Minibinder variants against an aryl carrier domain-containing protein

The target is an aryl carrier domain-containing protein from Streptomycetaceae.

Target sequence: MPRTDRTETNGTTNGTDSTRGTKPAPATPAPPVTGEELRSVLAELIGVSPAEIEDDANLIRLGLGSLEMMRLVTKWRRAGLGVDFGELTSTPTFAAWNDRITQELTEKTG

Starting binder sequence: SEAMVRATVSWFLTAVVKWASEDRDDMTIPELLEQVVTLIAKFSTREQGRIYGLLFNALKRQVKKHPGNKALRDFKEAFKKQRKEQKKEAAAN

Modelled complex:
Amino acid sequence: MPRTDRTETNGTTNGTDSTRGTKPAPATPAPPVTGEELRSVLAELIGVSPAEIEDDANLIRLGLGSLEMMRLVTKWRRAGLGVDFGELTSTPTFAAWNDRITQELTEKTG
Amino acid sequence: SEAMVRATVSWFLTAVVKWASEDRDDMTIPELLEQVVTLIAKFSTREQGRIYGLLFNALKRQVKKHPGNKALRDFKEAFKKQRKEQKKEAAAN
Repeated sequence: MPRTDRTETNGTTNGTDSTRGTKPAPATPAPPVTGEELRSVLAELIGVSPAEIEDDANLIRLGLGSLEMMRLVTKWRRAGLGVDFGELTSTPTFAAWNDRITQELTEKTG
Repeated sequence: SEAMVRATVSWFLTAVVKWASEDRDDMTIPELLEQVVTLIAKFSTREQGRIYGLLFNALKRQVKKHPGNKALRDFKEAFKKQRKEQKKEAAAN
């Protein structure tokens, strides 16, 4: 019988991949992005450069799709933000969304 | 306004149909429905009823066009229940 110990090369676990060999990952998702990182995310969803998203431009007119918008809001709500879809569609601009998310992050940590 | 009502219905229908055919695991029916409801709530009570009616009729047509799409049928049924709740709230006001 070979001594090919199938023992764990992955022995102990912490410090490799947060989802692999450790206790269940924390239930807390990654925090939402803000600022220029948010602008970049929106630009990618629309298919433009971040420079083309002016602070007060209507994101829907720029090409942000209804499903993509709902997915963003769902992601934010899963992260614990109290924003809702109706609120965000009232003023669908980078400036308004960034301010609202930043306010929520301040209130949750503060 | 009637133009905003119809644009809203079209916008939601596009999202629901696409969701039902593509990436359902990143948004559940209750989550999608909540987003629909929160936007509709921004309209007057009369306009809310009209949006619910128009969207429900459009969902029925889409289910008939795609009879094998279970997600679309399930969303339509959840939306139907929400519409009944909206009617009850409208009558109470």

All structures and outcomes described here are computed predictions, not experimental measurements.

1. In a word, the prediction for D26W is worse. In the starting design, the binder's loop residue Asp26 forms a salt bridge with target Arg71. Tryptophan still lies against Arg71, reaches target Lys75 and adds a backbone hydrogen bond to target Arg78, but this apparently does not repay the loss of a negative charge beside such a basic patch. The starting design remains the current lead.

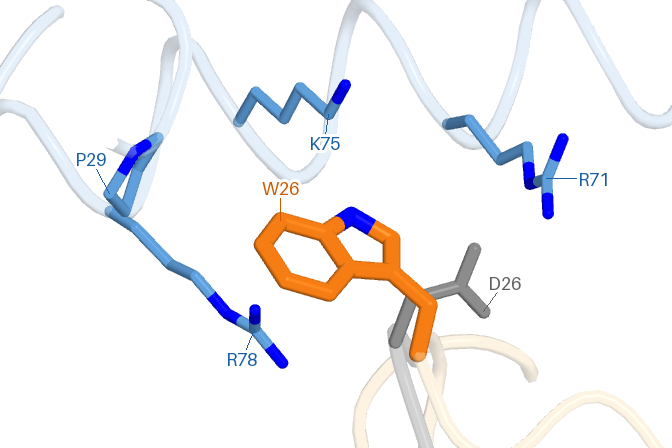
D26W, with the old side chain in gray, the new one in orange, and target Pro29, Arg71, Lys75 and Arg78 in blue. Throughout, dashed lines are the polar contacts of just the one model drawn; the text goes by what most predictions agree on, which may be fewer bonds.

2. Once Q35N is introduced, the design becomes a tighter binder in the model. Gln35, in the binder's second helix, touches target Met70, Val73 and Phe85 and hydrogen-bonds to Thr74 and the Met70 backbone. Asparagine keeps the Thr74 bond and the packing against Met70 and Phe85, while binder Glu34 settles against target Arg77. The shorter amide may let the helix seat more comfortably. Q35N is carried forward into the current lead.

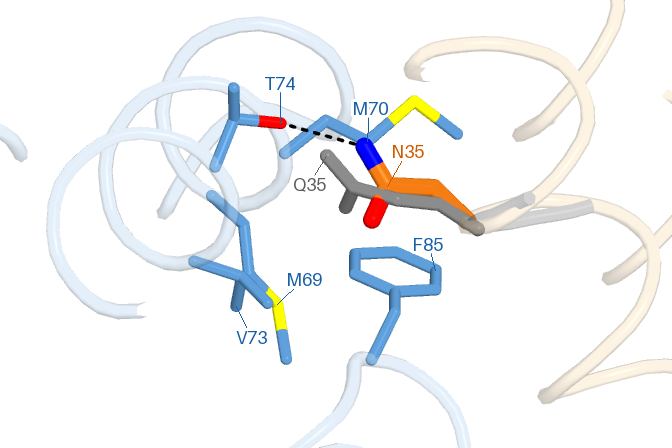
Q35N among target Met69, Met70, Val73, Thr74 and Phe85.

3. D25W seems to leave predicted affinity intact. This binder loop position only grazes target Arg78, whether it holds aspartate or tryptophan, so there is probably little to lose with the charge and little for the ring to cover. The change is not kept.

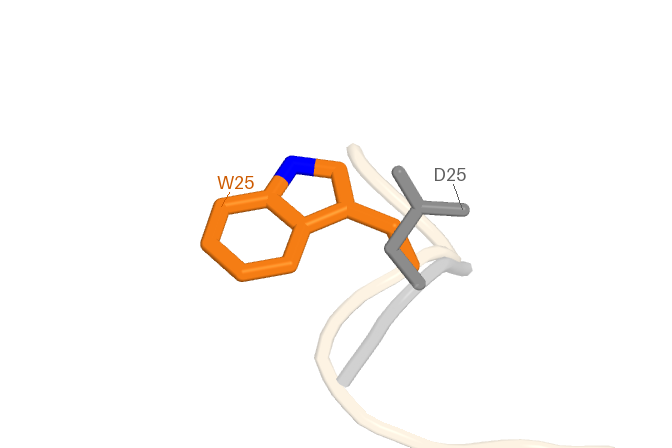
D25W, with no target residue near enough to be drawn.

4. According to the model, T38Y appears to compromise binding. Thr38, in the binder's second helix, rests against target Asp84 and hydrogen-bonds to the backbone of target Gly86. Tyrosine keeps the Asp84 contact but loses the bond, and its ring may be too large to sit so near the target's main chain. A new backbone hydrogen bond from binder Asp26 to target Arg78 does not rescue it, and the current lead stands.

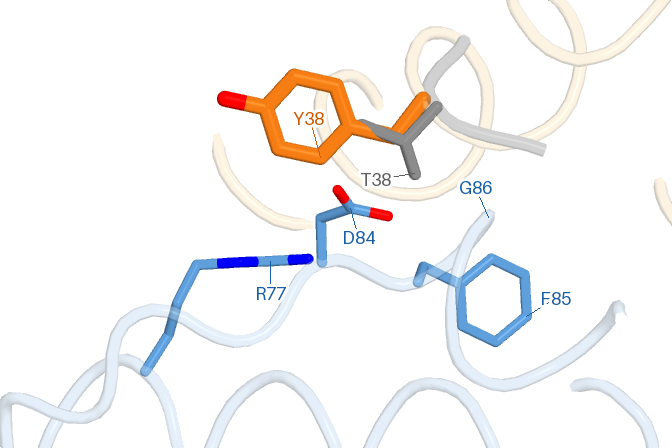
T38Y beside target Arg77, Asp84, Phe85 and Gly86.

5. The A15M variant's modelled engagement with the target likely fades. Ala15, in the binder's first helix, nestles against target Ser66, Leu67 and Met70 and makes a backbone hydrogen bond to Ser66. Methionine touches the same residues, but that bond disappears, as does the one from the backbone of binder Trp11 to Ser66. The longer side chain plausibly props the helix away from the target. Alanine stays.

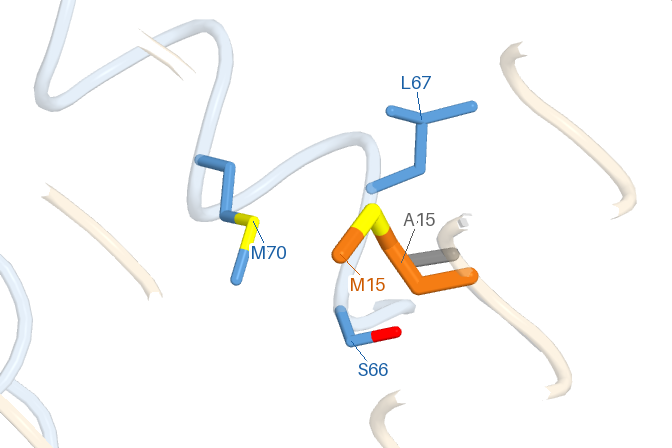
A15M facing target Ser66, Leu67 and Met70.

6. Summed up briefly, the computed result for E31Y is far worse. Glu31, in the binder's second helix, contacts target Thr74 and forms a salt bridge with target Arg78. Tyrosine touches both and hydrogen-bonds to Arg78, which seems a poor substitute for the charge pair. Binder Met27 also loses target Thr74, and binder Thr38 its bond to target Gly86, although binder Lys42 gains a salt bridge with target Asp84. The change is dropped.

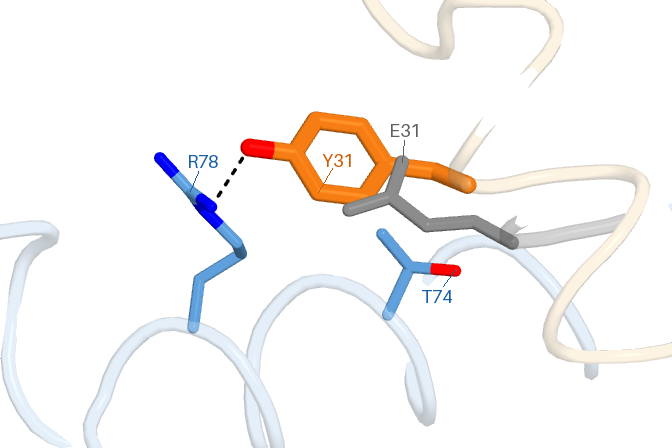
E31Y next to target Thr74 and Arg78.

7. With E34K introduced, the design is predicted to bind neither more tightly nor more weakly. Lysine at this second-helix position still leans on target Arg77 but cannot form the glutamate's salt bridge. Elsewhere, binder Thr38 loses its contacts, while binder Asn35 gains a hydrogen bond to Arg77 and binder Asp26 a backbone bond to target Arg78. The bridge may be dispensable, or the new bonds may compensate. The current lead keeps Glu34.

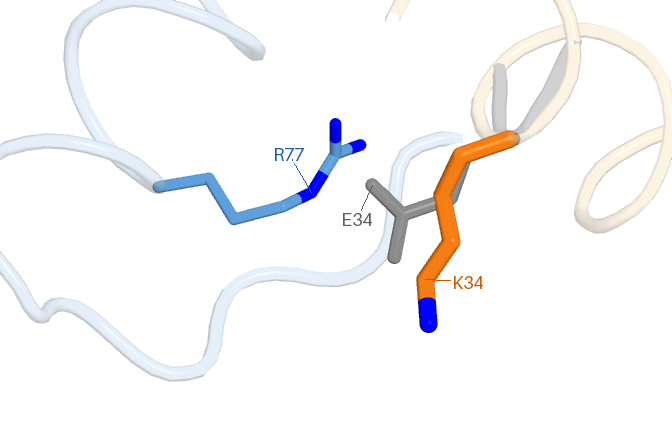
E34K near target Arg77, with the old binder laid onto the new pose.

8. T38I seems to preserve computed affinity. Isoleucine has no hydroxyl, and it trades threonine's contacts with target Asp84 and Gly86 for a nonpolar one with target Phe85. The binder shifts, bringing its Trp11 against target Met70 and its Arg24 against the like-charged target Arg71, while its Leu39 leaves Gly86. Gains and losses appear to cancel, and the change is not carried forward.

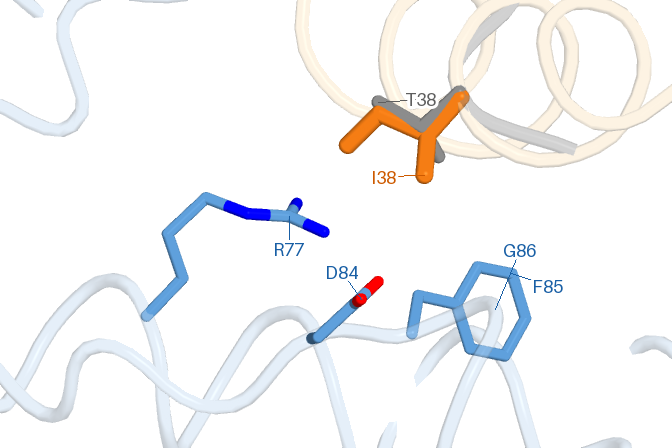
T38I with target Arg77, Asp84, Phe85 and Gly86, the old binder superimposed on the new pose.

9. Per the predictions, A15L appears to weaken binding. Like methionine, leucine keeps contact with target Ser66, Leu67 and Met70 but costs the backbone hydrogen bonds from binder positions 11 and 15 to Ser66. The shared pattern suggests that close approach of the first helix matters more here than added hydrophobic surface. The current lead is unchanged.

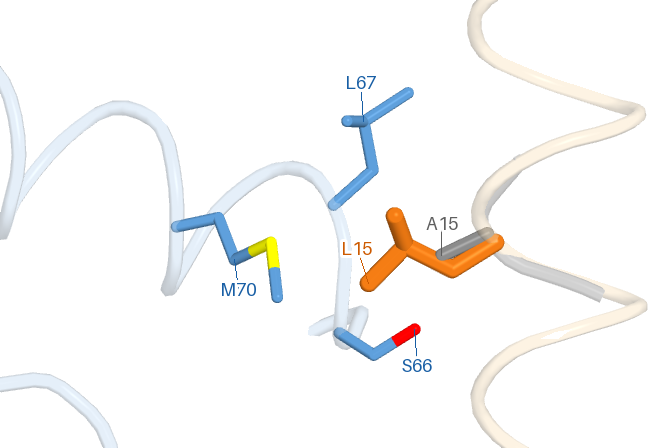
A15L against target Ser66, Leu67 and Met70, with the old binder overlaid on the new pose.

10. The N35M variant's predicted hold on the target likely remains steady. Methionine gives up the hydrogen bond to target Thr74 but lies across target Met70, Val73 and Phe85, while binder Glu31, Glu34 and Thr38 each lose some packing. A flexible nonpolar chain may suit this largely hydrophobic patch well enough to offset those losses. Asn35 is retained.

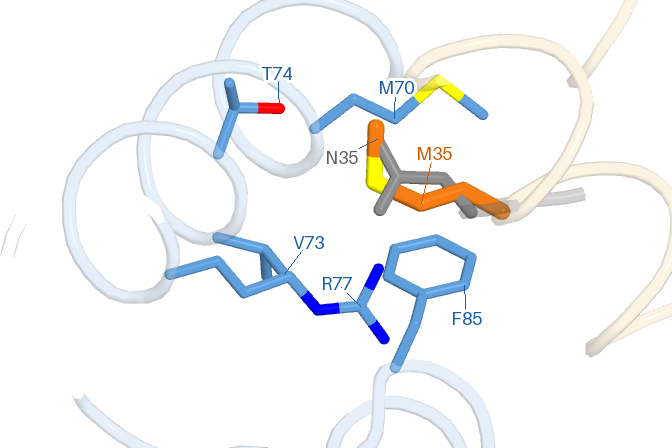
N35M among target Met70, Val73, Thr74, Arg77 and Phe85.

11. The word for W19L, as modelled, is neutral. Either side chain at this first-helix position covers target Leu67, so the large ring seems unnecessary for that job. The salt bridge between binder Lys18 and target Glu68 and the contact between binder Met27 and target Thr74 both lapse without an evident net cost. The current lead keeps Trp19.

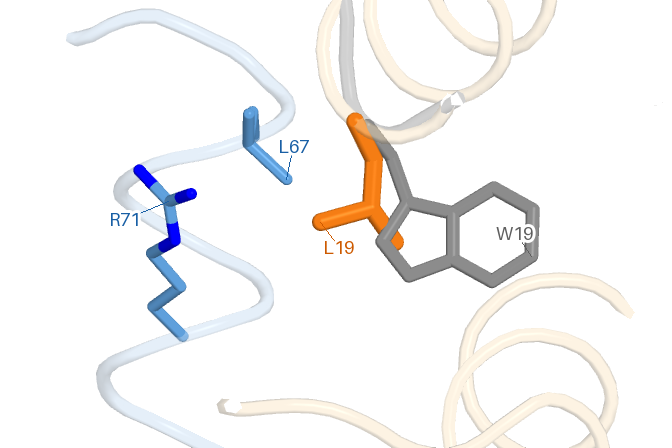
W19L beside target Leu67 and Arg71.

12. Once E31K is in place, the design is expected to be a far weaker binder. The salt bridge with target Arg78 is gone, and lysine hardly reaches either that residue or target Thr74, plausibly because like charges repel. Taken with the tyrosine round, this points to a need for negative charge at binder position 31. Glu31 stays.

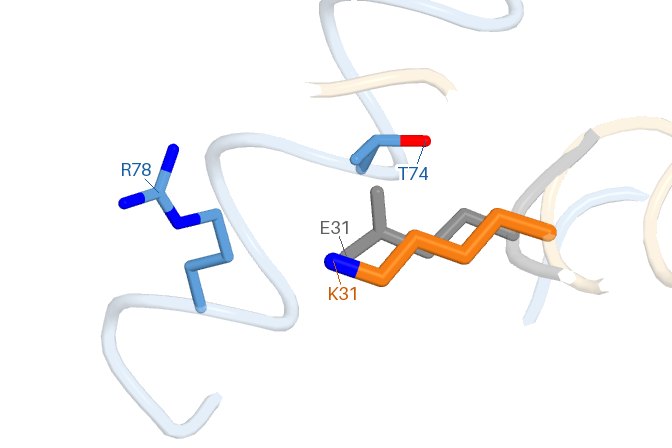
E31K with target Thr74 and Arg78.

13. T38H seems to diminish predicted affinity. Histidine loses both the contact with target Asp84 and the hydrogen bond to the target's Gly86 backbone, and only brushes target Arg77 and Phe85. Unlike isoleucine, the ring finds no substantial packing in exchange, which may explain the difference. New hydrogen bonds from binder Asp26 and Asn35 to the target do not make up the loss, and the change is set aside.

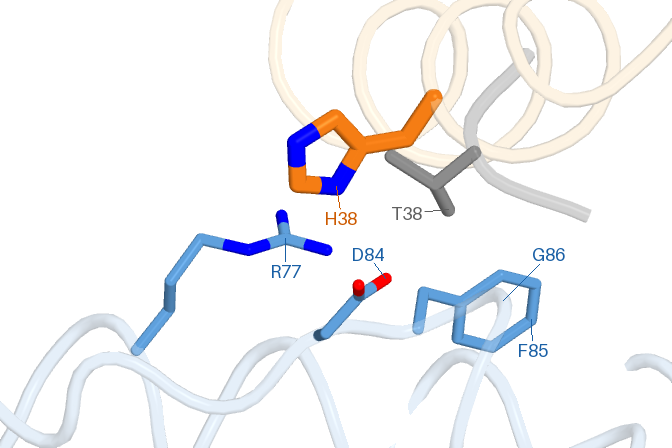
T38H near target Arg77, Asp84, Phe85 and Gly86.

14. By the calculations, M27Q appears to impair binding. Met27, in the binder's loop, lies against target Met70 and Thr74. Glutamine keeps both, reaches target Arg71 and adds a hydrogen bond to Thr74, so the contacts do not explain the result. One possibility is that partly burying a polar amide beside Met70 costs more than the bond returns. Met27 is retained.

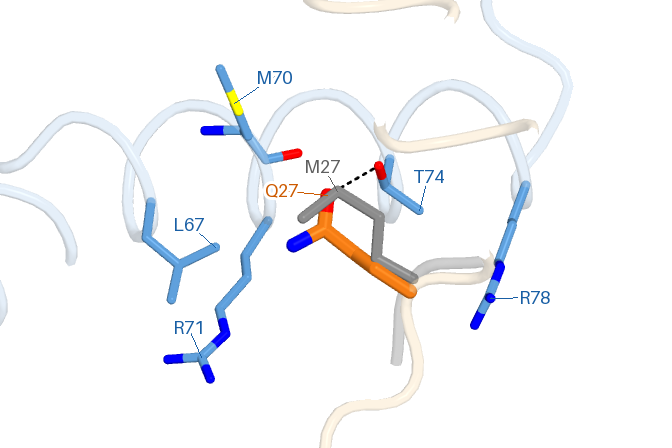
M27Q among target Leu67, Met70, Arg71, Thr74 and Arg78.

15. The W11F variant's computed engagement with the target likely intensifies. In the current lead, Trp11 on the binder's first helix touches target Ile60, Ser66, Met69, Phe85 and Thr89. Phenylalanine lets go of Ile60 and Thr89 but keeps the rest, including the backbone hydrogen bond to Ser66. No new contact accounts for the gain, though the smaller, wholly nonpolar ring may fit more easily. W11F joins Q35N in the current lead.

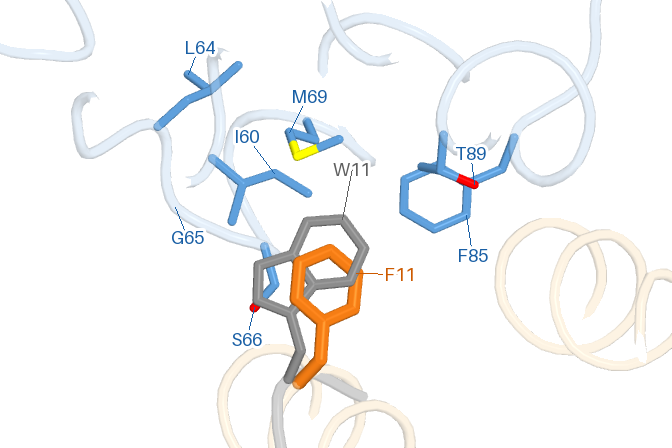
W11F surrounded by target residues including Ile60, Ser66, Met69, Phe85 and Thr89.

16. In short, the prediction for T38Y, now made alongside Phe11, is far worse. Tyrosine touches target Arg77 as well as Asp84 this time, but again forfeits the hydrogen bond to the target's Gly86 backbone. A penalty in both backgrounds supports the idea that a bulky ring is ill suited to this spot. The current lead stands.

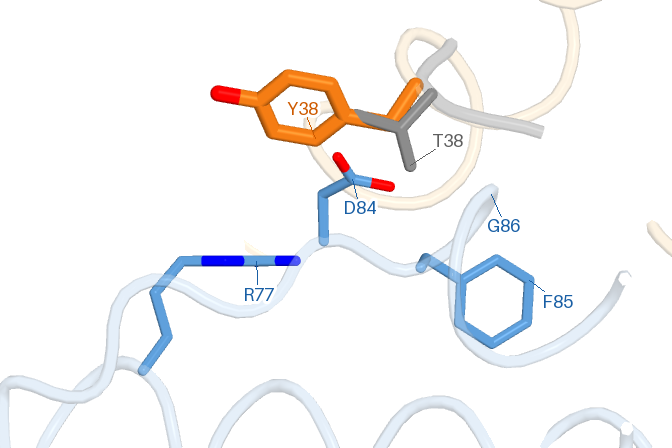
T38Y alongside target Arg77, Asp84, Phe85 and Gly86.

17. After T38S, the modelled binder is neither tighter nor weaker. Serine preserves the hydrogen bond to the backbone of target Gly86 and replaces threonine's packing against target Asp84 with a hydrogen bond. A small side chain with a hydroxyl seems sufficient, with or without the methyl group. The current lead keeps Thr38.

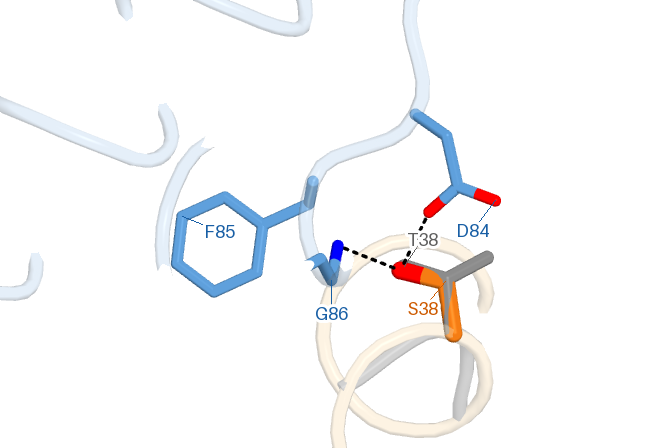
T38S beside target Asp84, Phe85 and Gly86.

18. N35I seems to reduce predicted affinity sharply. In the current lead, binder Asn35 hydrogen-bonds to target Thr74 and the Met70 backbone. Isoleucine makes neither bond, though it touches target Met70, Val73 and Phe85. Methionine makes those same contacts without penalty, so lost polarity alone is an unlikely cause. Branching close to the backbone may instead unseat the second helix, as binder Thr38 and Leu39 both lose their hold on target Gly86. The change is dropped.

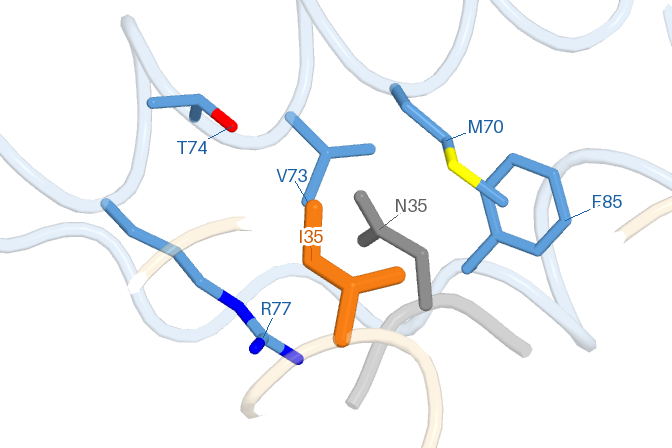
N35I facing target Met70, Val73, Thr74, Arg77 and Phe85.

The best design overall is the lead from round 15, carrying Q35N and W11F. It ranks far above the starting design in the predictions, and its interface is modelled with confidence.

Final binder sequence: SEAMVRATVSFFLTAVVKWASEDRDDMTIPELLENVVTLIAKFSTREQGRIYGLLFNALKRQVKKHPGNKALRDFKEAFKKQRKEQKKEAAAN

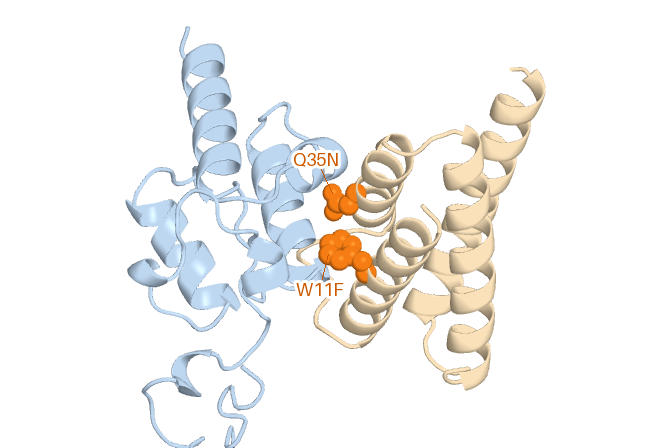
The whole final complex, with the target in pale blue, the binder in pale orange and the side chains that differ from the start as orange spheres.

Against this target, the predictions favor a binder that covers the hydrophobic surface of Leu67, Met69, Met70 and Phe85 and offers acidic side chains to the neighboring arginines. On the binder's first helix, they prefer phenylalanine to tryptophan at position 11, and alanine at position 15, where the backbone approaches target Ser66. Position 19 covers target Leu67 about equally well with leucine or tryptophan. In the loop, methionine is favored over glutamine at position 27, while position 25 appears to contribute little.

The binder's charges are not equally important. Glu31, paired with target Arg78, is the most sensitive of those tested, followed by Asp26, paired with target Arg71, whereas Glu34 tolerates even a charge reversal. In the final model, binder Glu22 also pairs with Arg71, and binder Phe12, Lys18, Leu39 and Lys42 touch the target, but no round changes them.

On the binder's second helix, the predictions favor asparagine at position 35, with flexible methionine about level, and threonine or serine at position 38 to bond with the target's Gly86 backbone. Isoleucine is tolerated at 38 with a shifted pose. The choices they disfavor are larger side chains at 15, tyrosine or histidine at 38, isoleucine at 35, and loss of the negative charge at 26 or, especially, at 31.